Side-chain substitutions in a minibinder against a Pedobacter cAMP-binding domain

The target was a Pedobacter cAMP-binding domain, of the kind found in CRP and in the regulatory subunits of cAMP-dependent protein kinases. All complexes described here were modeled, and all binding outcomes were predicted from them rather than measured.

Target sequence: MESEHFLNSLAGANKPSNELRIQFYKMVEKKVHPKHETILNTGQVSNHIWFLAQGFVMAYIEKDEKKIPYQFWNENEIIVPVNSFFKQLPADGCIEVLEKSTLIAISFTNFSKLTEVFPECNIFLCNLLQNLHYETEKRVLNLTSIDPGERYTLLLKESSFIIRKASVEMIAAYLGVSRKTLNRIRAKKN

Starting design: GISKRMKRKVLRARRRFRRALAALLATDDEEILERRWQEAHDALAVHLDVLNEAYEEEEERRRQ

The predicted pose of the binder on its target:
């Protein structure tokens, strides 16, 4: 069930072949992670990508002892440490589980085997980049084009789980505003 | 907000990634598909590095 959701998320609008489905299910691993567990540290090479079946996950960079979130994941999203996974290079940031979470993982080795055996997996690679494009567009808007009130309104509309689950400090850092500015914006919202 | 310089850097990296992604999605030739994917991935990696730098700049400015 959860592994099927992972495969369908990778495949997008395309229907995986039965042979691919059978091999995929053998190659993934389900694990429950406790709150606050770090699944990837800066400098580590990521051996996995993950499907978030249940829970809440954050990526952040650390500067002067402060966590600066740059991405959050909700249920039914794929967690991809882009540089680290595909190039097998050291990660630029940390990934932390913010509440008890169920993750479905596929290793680099197994993902590579799938892409070698099943040419249809090229669609997975393209879909992953398109999903990442959507995520980076949000970050660009948060940093460059929309005033802070509009940034918050967009977050409420498109990613309200962040407002419900993240701390005020995390939300402010994610939106690129001070905590004072965020509090003022939230006070004005009906 | 981020500086005008950083904003230009972010938008330049975004443009490079968008162009590389568009080229990948327009690819019908499987012989060049892997190369186009690698180019789009590399452009995305640069874009993400610039976005992280922008987040750090914004945090530093809030502390001043």
């Amino acid at each position: 069930m959860e592994s099927e959701h992972f495969l369908n998320s990778l495949a997008g609008a395309n229907k995986p072949s039965n042979e691919l489905r059978i091999q995929f299910y053998k190659m993934v691993e389900k694990k429950v992670h406790p709150k606050h567990e770090t699944i990837l540290n800066t400098g580590q090479v990521s051996n996995h990508i993950w499907f978030l079946a249940q829970g809440f996950v954050m990526a952040y960079i650390e500067k002067d002892e402060k966590k600066i979130p740059y991405q959050f994941w909700n249920e039914n999203e794929i967690i991809v440490p882009v540089n680290s996974f595909f190039k097998q290079l050291p990660a630029d940031g940390c990934i932390e589980v913010l509440e008890k979470s169920t993750l479905i993982a596929i290793s680099f080795t197994n993902f590579s085997k799938l892409t070698e055996v099943f040419p249809e997996c090229n669609i997975f690679l393209c879909n992953l980049l398109q999903n990442l494009h959507y995520e980076t567009e949000k970050r660009v808007l948060n940093l460059t084009s929309i005033d802070p009130g509009e940034r918050y309104t967009l977050l409420l509309k498109e990613s309200s789980f962040i407002i419900r689950k993240a701390s005020v400090e995390m939300i402010a850092a994610y939106l690129g505003v001070s905590r004072k500015t965020l509090n003022r914006i939230r006070a004005k919202k009906n | 907000g981020i500086s005008k310089r950083m904003k230009r850097k972010v938008l330049r990296a975004r443009r490079r990634f968008r162009r590389a992604l568009a080229a990948l999605l327009a690819t019908d030739d499987e012989e060049i598909l892997e190369r186009r994917w690698q180019e789009a991935h590399d452009a995305l990696a640069v874009h993400l590095d610039v976005l992280n730098e922008a987040y750090e700049e914004e945090e530093e400015r809030r502390r001043q």

The 64-residue binder laid two helices against the target. On its first helix, Phe17 and Leu21 rested on target His133, while Arg14 and Arg18 formed salt bridges with target Glu137. On its second, Trp37, His41 and Leu44 covered a hydrophobic patch including target Val82, Phe86, Leu125 and Leu129. Farther along, Leu51, Ala54 and Tyr55 followed the target helix from Thr136 to Leu143, and the binder's charged end reached target Lys63 and Lys66. Each candidate was built on and compared with the template, meaning the best design so far, initially the starting design.

1. Note on p.Arg14Met/p.Asn52Trp: predicted binding went down sharply. Binder Arg14 had paired with target Glu137, and binder Asn52 had touched target Ile61. The candidate could not be placed reliably. Either the lost charge or the bulky indole could have been responsible, and the pair was dropped.

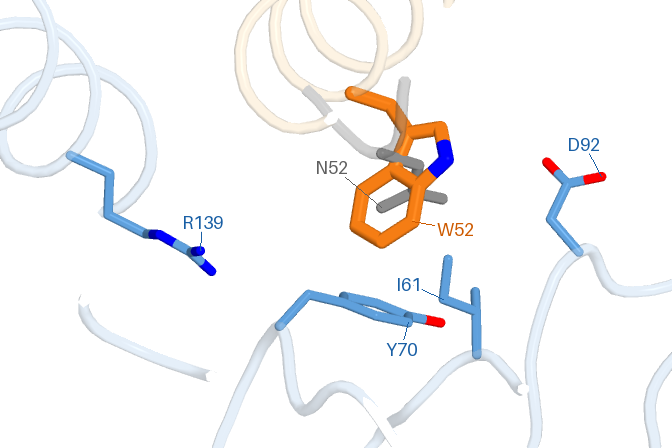
The p.Asn52Trp site, with the old side chain in gray, the new one in orange, and target Ile61, Tyr70, Asp92 and Arg139 in blue. Each close-up shows one of several predicted models, with close polar atoms joined by dashes; only those that persist from model to model count as bonds in the text.

2. On this prediction, p.Leu25Tyr/p.His47Ser made binding weaker. The tyrosine added hydrogen bonds to target Gln130 and the Cys126 backbone, but serine gave up the histidine's contact with target Thr136, and binder Tyr55 lost touch with target Arg139. The lost packing may have outweighed the new bonds.

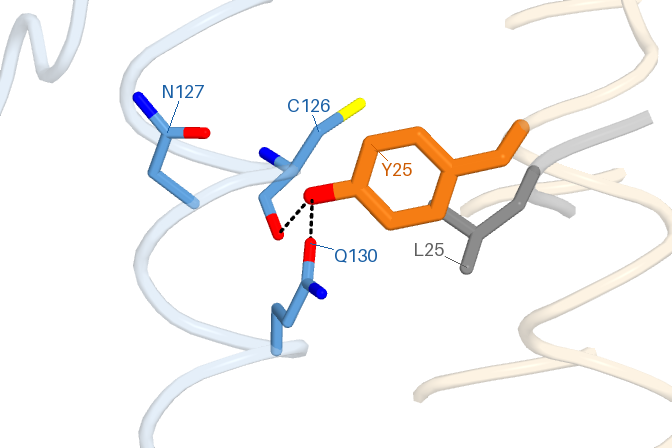
The p.Leu25Tyr site beside target Cys126, Asn127 and Gln130.

3. Annotation for p.Glu60Gln: predicted to be roughly affinity-neutral. A salt bridge to target Lys63 became a simple contact, and binder Glu56 stopped touching that lysine. Exposed charge pairs often contribute little because water competes for them, which may have applied here. The template kept Glu60.

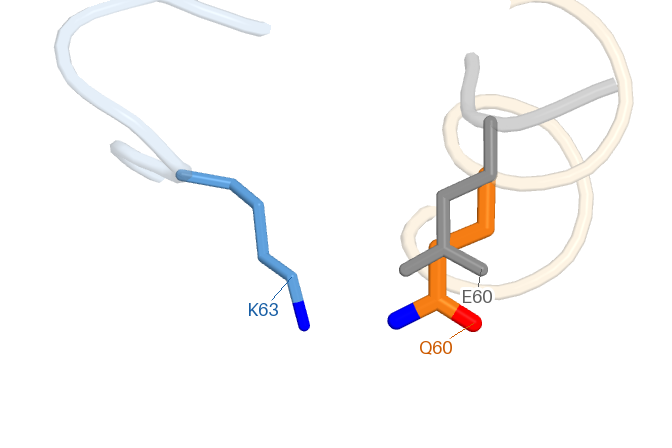
The p.Glu60Gln site with target Lys63.

4. Note on p.Leu25Glu: computed binding stayed about where it was. Leucine had leaned on target Gln130, whereas glutamate hydrogen-bonded to it. This polar neighbor seemed to accept either kind of interaction, and the substitution was not carried forward.

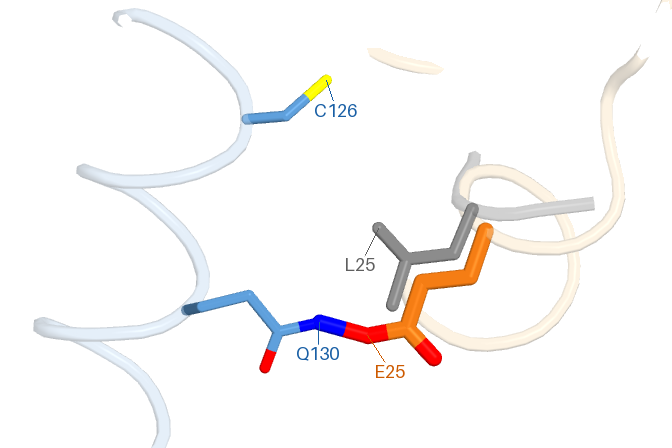
The p.Leu25Glu site near target Cys126 and Gln130.

5. On this prediction, p.Tyr55Glu made binding much weaker. The tyrosine had spanned target Ile68, Tyr70, Arg139 and Leu143. An acid near an arginine might look attractive, but no dependable complex emerged, so there were no new contacts to explain the loss.

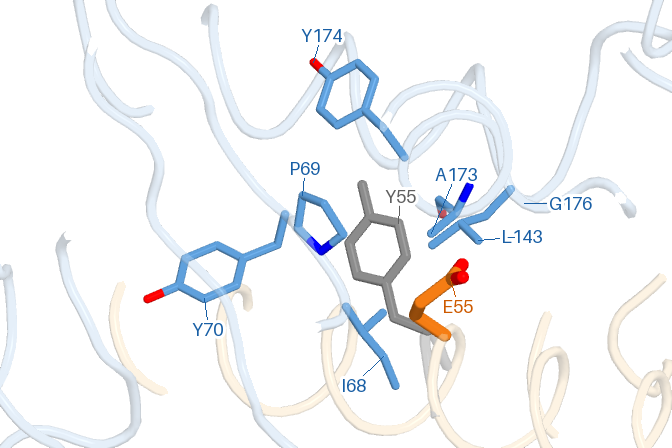
The p.Tyr55Glu candidate laid onto the template's pose, with target Ile68, Tyr70, Leu143 and Tyr174.

6. Annotation for p.Leu51Ala: strongly affinity-reducing in the model. Leucine had nestled among target Thr136, Arg139 and Val140, and the candidate's placement was uncertain. Alanine's methyl group was probably too short to cover this stretch of helix.

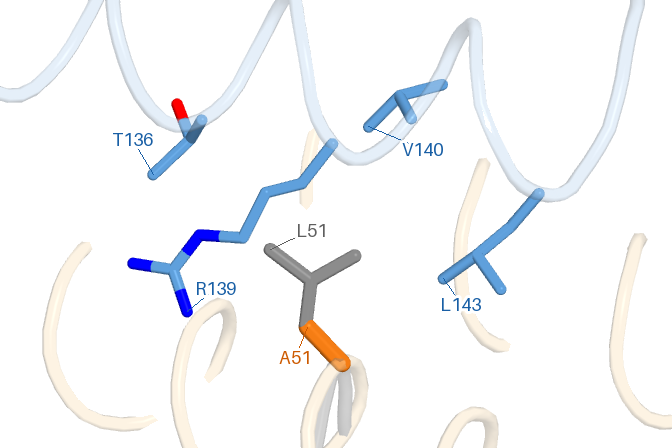
The p.Leu51Ala candidate laid onto the template's pose, with target Thr136, Arg139, Val140 and Leu143.

7. Note on p.Ala54Lys: expected binding fell steeply. Alanine had sat against target Leu143, and the lysine version found no convincing arrangement. A long, charged side chain plausibly fitted poorly where a methyl group had met a nonpolar surface.

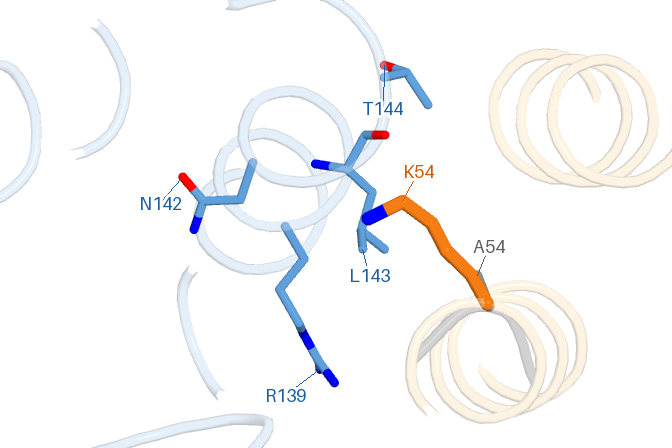
The p.Ala54Lys candidate laid onto the template's pose, with target Arg139, Asn142, Leu143 and Thr144.

8. On this prediction, p.Leu21Thr/p.Glu59Val made binding far weaker. Binder Leu21 had contacted target His133, while binder Glu59 had lain against target Ile68 and paired with Lys66. The new complex was too uncertain to interpret. Both replacements branch at the beta carbon and suit helices less well, which may have compounded any lost contacts.

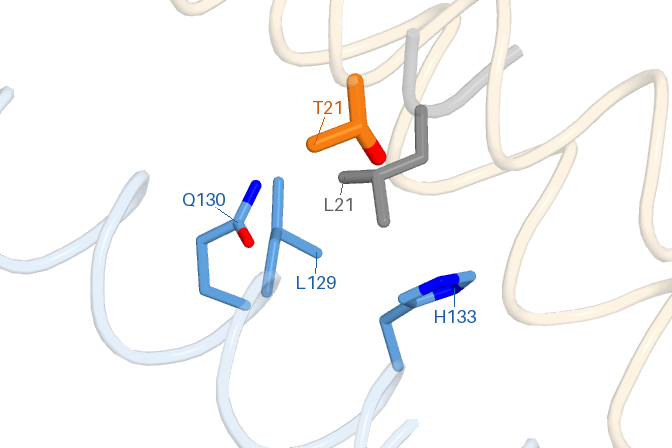
The p.Leu21Thr site among target Leu129, Gln130 and His133.

9. Annotation for p.His47Ile: predicted to be strongly affinity-reducing. Histidine had rested on target Thr136, and isoleucine yielded no trustworthy placement. Greater hydrophobicity was apparently no substitute for histidine's shape or polarity.

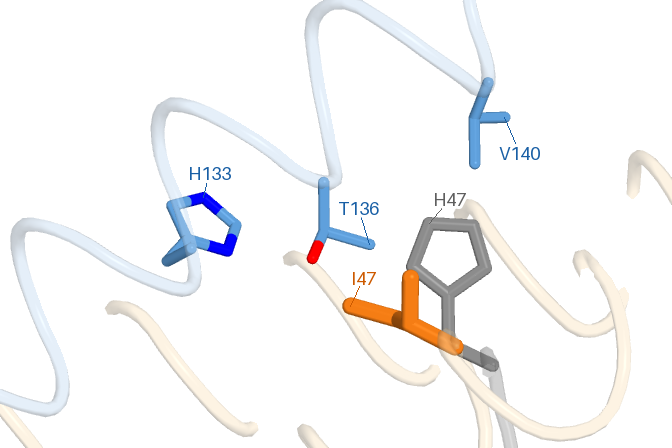
The p.His47Ile site facing target His133, Thr136 and Val140.

10. Note on p.Leu44Trp/p.Leu51Ile: modeled binding went down a long way. Both positions kept their partners, and the tryptophan also reached target Asn83. Elsewhere, binder His41 traded target Val82 for Leu129, His47 lost target Thr136, and Tyr55 lost target Tyr70. The altered shapes may have disturbed neighboring packing, though neither substitution was tested alone.

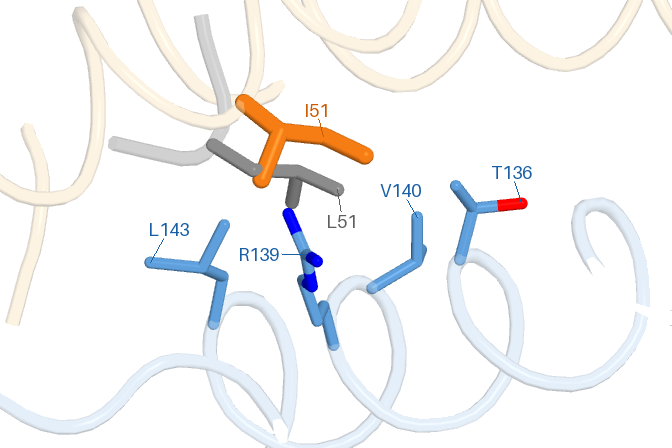
The p.Leu51Ile site against target Thr136, Arg139, Val140 and Leu143.

11. On this prediction, p.His41Phe/p.Tyr55Asp made binding stronger, and the candidate became the template. Phenylalanine gave up histidine's contacts with target Val82 and Lys87, including a backbone hydrogen bond, and lay against nonpolar Phe86 and Leu129. Aspartate lost target Ile68 and Tyr70, kept Leu143 and formed a salt bridge with Arg139. Either could have supplied the gain. The contrast with glutamate at position 55 might reflect aspartate's shorter reach or the accompanying Phe41.

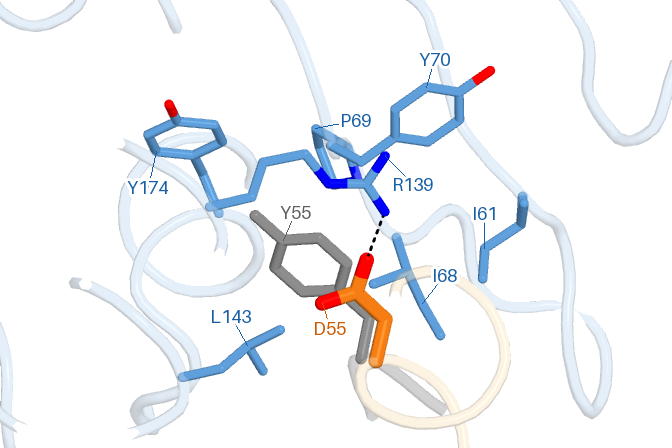
The p.Tyr55Asp site with target Ile68, Tyr70, Arg139 and Leu143.

12. Annotation for p.Trp37Phe: affinity-enhancing by computation. In the template, tryptophan had touched target Leu125 and Leu129. Phenylalanine retained these and added target Asn122 and Cys126, suggesting that the smaller ring settled more closely against the helix. It was carried forward.

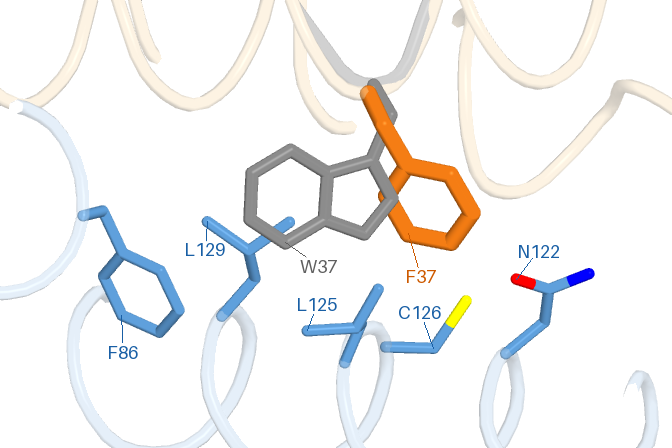
The p.Trp37Phe site among target Phe86, Asn122, Leu125, Cys126 and Leu129.

13. Note on p.Arg18Leu: predicted binding dropped sharply. Leucine still touched target His133 but could not replace arginine's salt bridge with Glu137, and binder Leu25 lost target Gln130. This charge pair appeared to matter much more than the one at binder position 60, so salt bridges had to be judged individually.

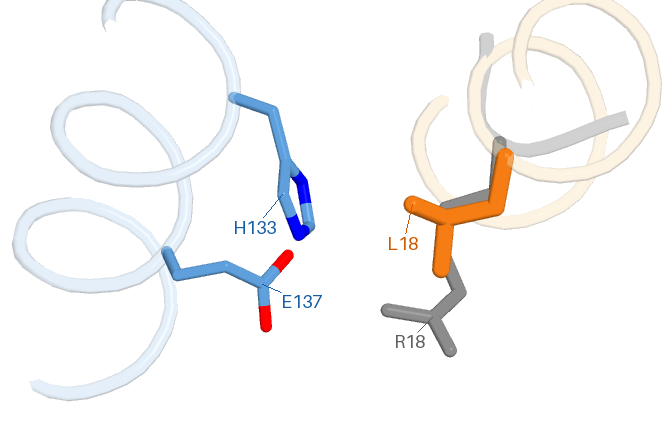
The p.Arg18Leu site with target His133 and Glu137.

14. On this prediction, p.Glu58Arg made binding stronger, and it entered the template. Glutamate had paired with target Arg151, so the substitution put like charges close together. However, the new arginine hydrogen-bonded to the backbone of target Asn142, Tyr174 and Leu175, and lay against Leu143 and Gly176. A guanidinium group can engage several carbonyl oxygens at once, which probably outweighed the repulsion.

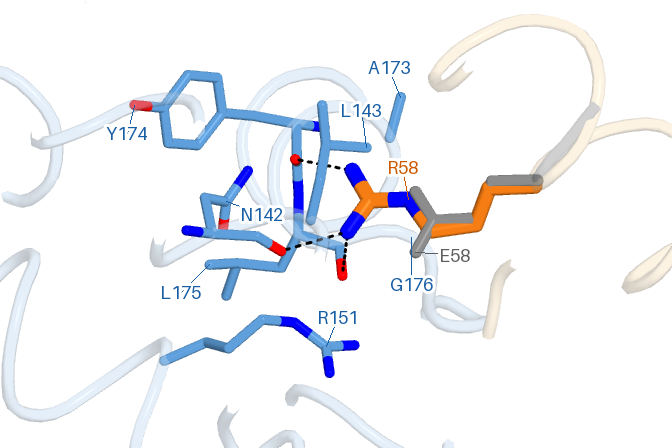
The p.Glu58Arg site with target Asn142, Leu143, Arg151, Tyr174, Leu175 and Gly176.

15. Annotation for p.Ala26Leu/p.Asp55Phe: about affinity-neutral in the model. Binder position 26 made no lasting target contact with either side chain. Phenylalanine exchanged the salt bridge to target Arg139 for added packing against Ile61 and Tyr70, while nearby contacts shifted. The trade seemed roughly even, and the template retained Ala26 and Asp55.

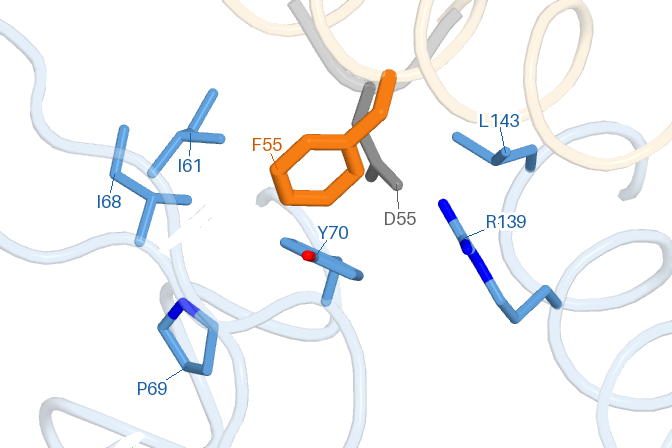
The p.Asp55Phe site near target Ile61, Ile68, Tyr70, Arg139 and Leu143.

16. Note on p.His47Arg/p.Arg62Pro: computed binding went down. The new arginine kept histidine's contact with target Thr136, hydrogen-bonded to it and paired with Glu137. Proline lost the old arginine's contact with target Val177 and may have disrupted the end of the binder helix. Their separate effects were unresolved, and neither was kept.

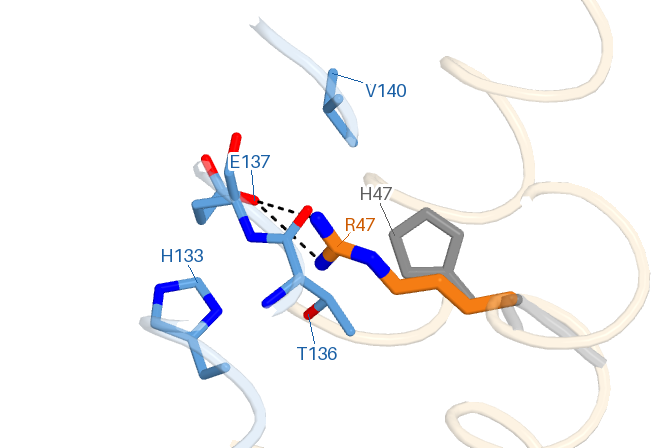
The p.His47Arg site beside target His133, Thr136, Glu137 and Val140.

17. On this prediction, p.Ala40Glu made binding much weaker. Alanine had only grazed target Leu129. Glutamate made no persistent target contact, and the binder adopted a different pose, perhaps because the original arrangement could not accommodate a larger, charged group.

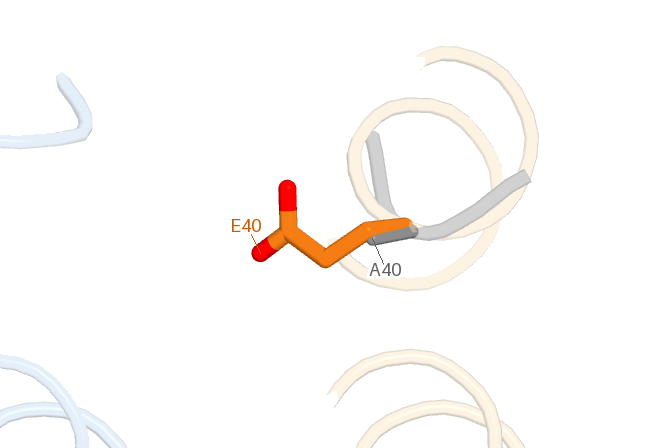
The p.Ala40Glu site, with the old binder laid onto the new pose and no target residue near enough to draw.

18. Annotation for p.Ile2Val/p.Ala40Gly: expected to be strongly affinity-reducing. Isoleucine had brushed target Leu143 and Thr144, whereas valine met Ile146. Glycine had no stable target partner, and binder Leu25 lost target Cys126. These small contact changes did not explain so large a loss, though glycine may have destabilized the helix. The template was unchanged.

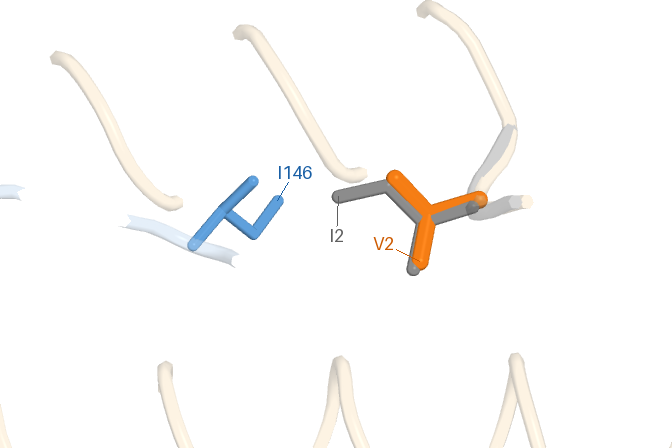
The p.Ile2Val site near target Ile146, with the old binder laid onto the new pose.

The best design overall was candidate 14, carrying p.Trp37Phe/p.His41Phe/p.Tyr55Asp/p.Glu58Arg. Its predicted binding ranked far above that of the starting design, and its interface was modeled with confidence.

Final design: GISKRMKRKVLRARRRFRRALAALLATDDEEILERRFQEAFDALAVHLDVLNEADEEREERRRQ

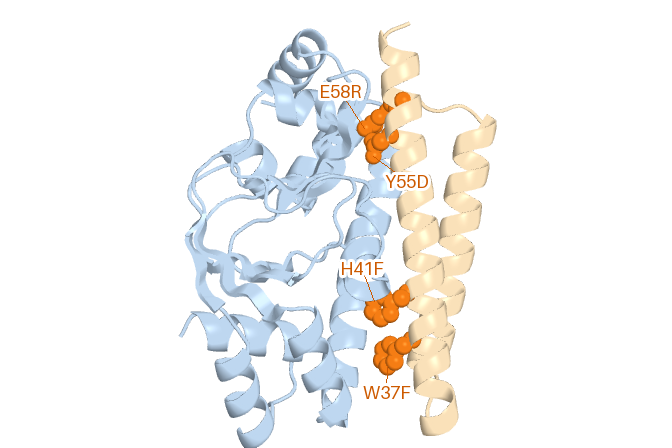
The whole final complex, with the target in pale blue, the binder in pale orange and the side chains that differ from the start as orange spheres.

Against this target, the predictions favored phenylalanine at binder position 37, facing target Leu125 and Leu129, and arginine at 58, within reach of the target backbone at Asn142, Tyr174 and Leu175. They also favored binder Phe41 and Asp55 as a pair, the ring on target Phe86 and Leu129 and the acid beside Arg139. Among the original binder residues, they supported keeping positive Arg18 opposite target Glu137, His47 on target Thr136, Leu51 against target Val140 and its neighbors, and small alanines at 40 and 54.

Binder positions 25 and 60 tolerated glutamate and glutamine, respectively, and phenylalanine at 55 was tolerated alongside Leu26. The predictions disfavored long, charged replacements for alanines 40 and 54, a shortened side chain at 51, isoleucine at 47, loss of the charge at 18 and, in the starting background, glutamate at 55. Overall, they rewarded side chains that matched the local shape and chemistry more than side chains that merely added bulk or contacts.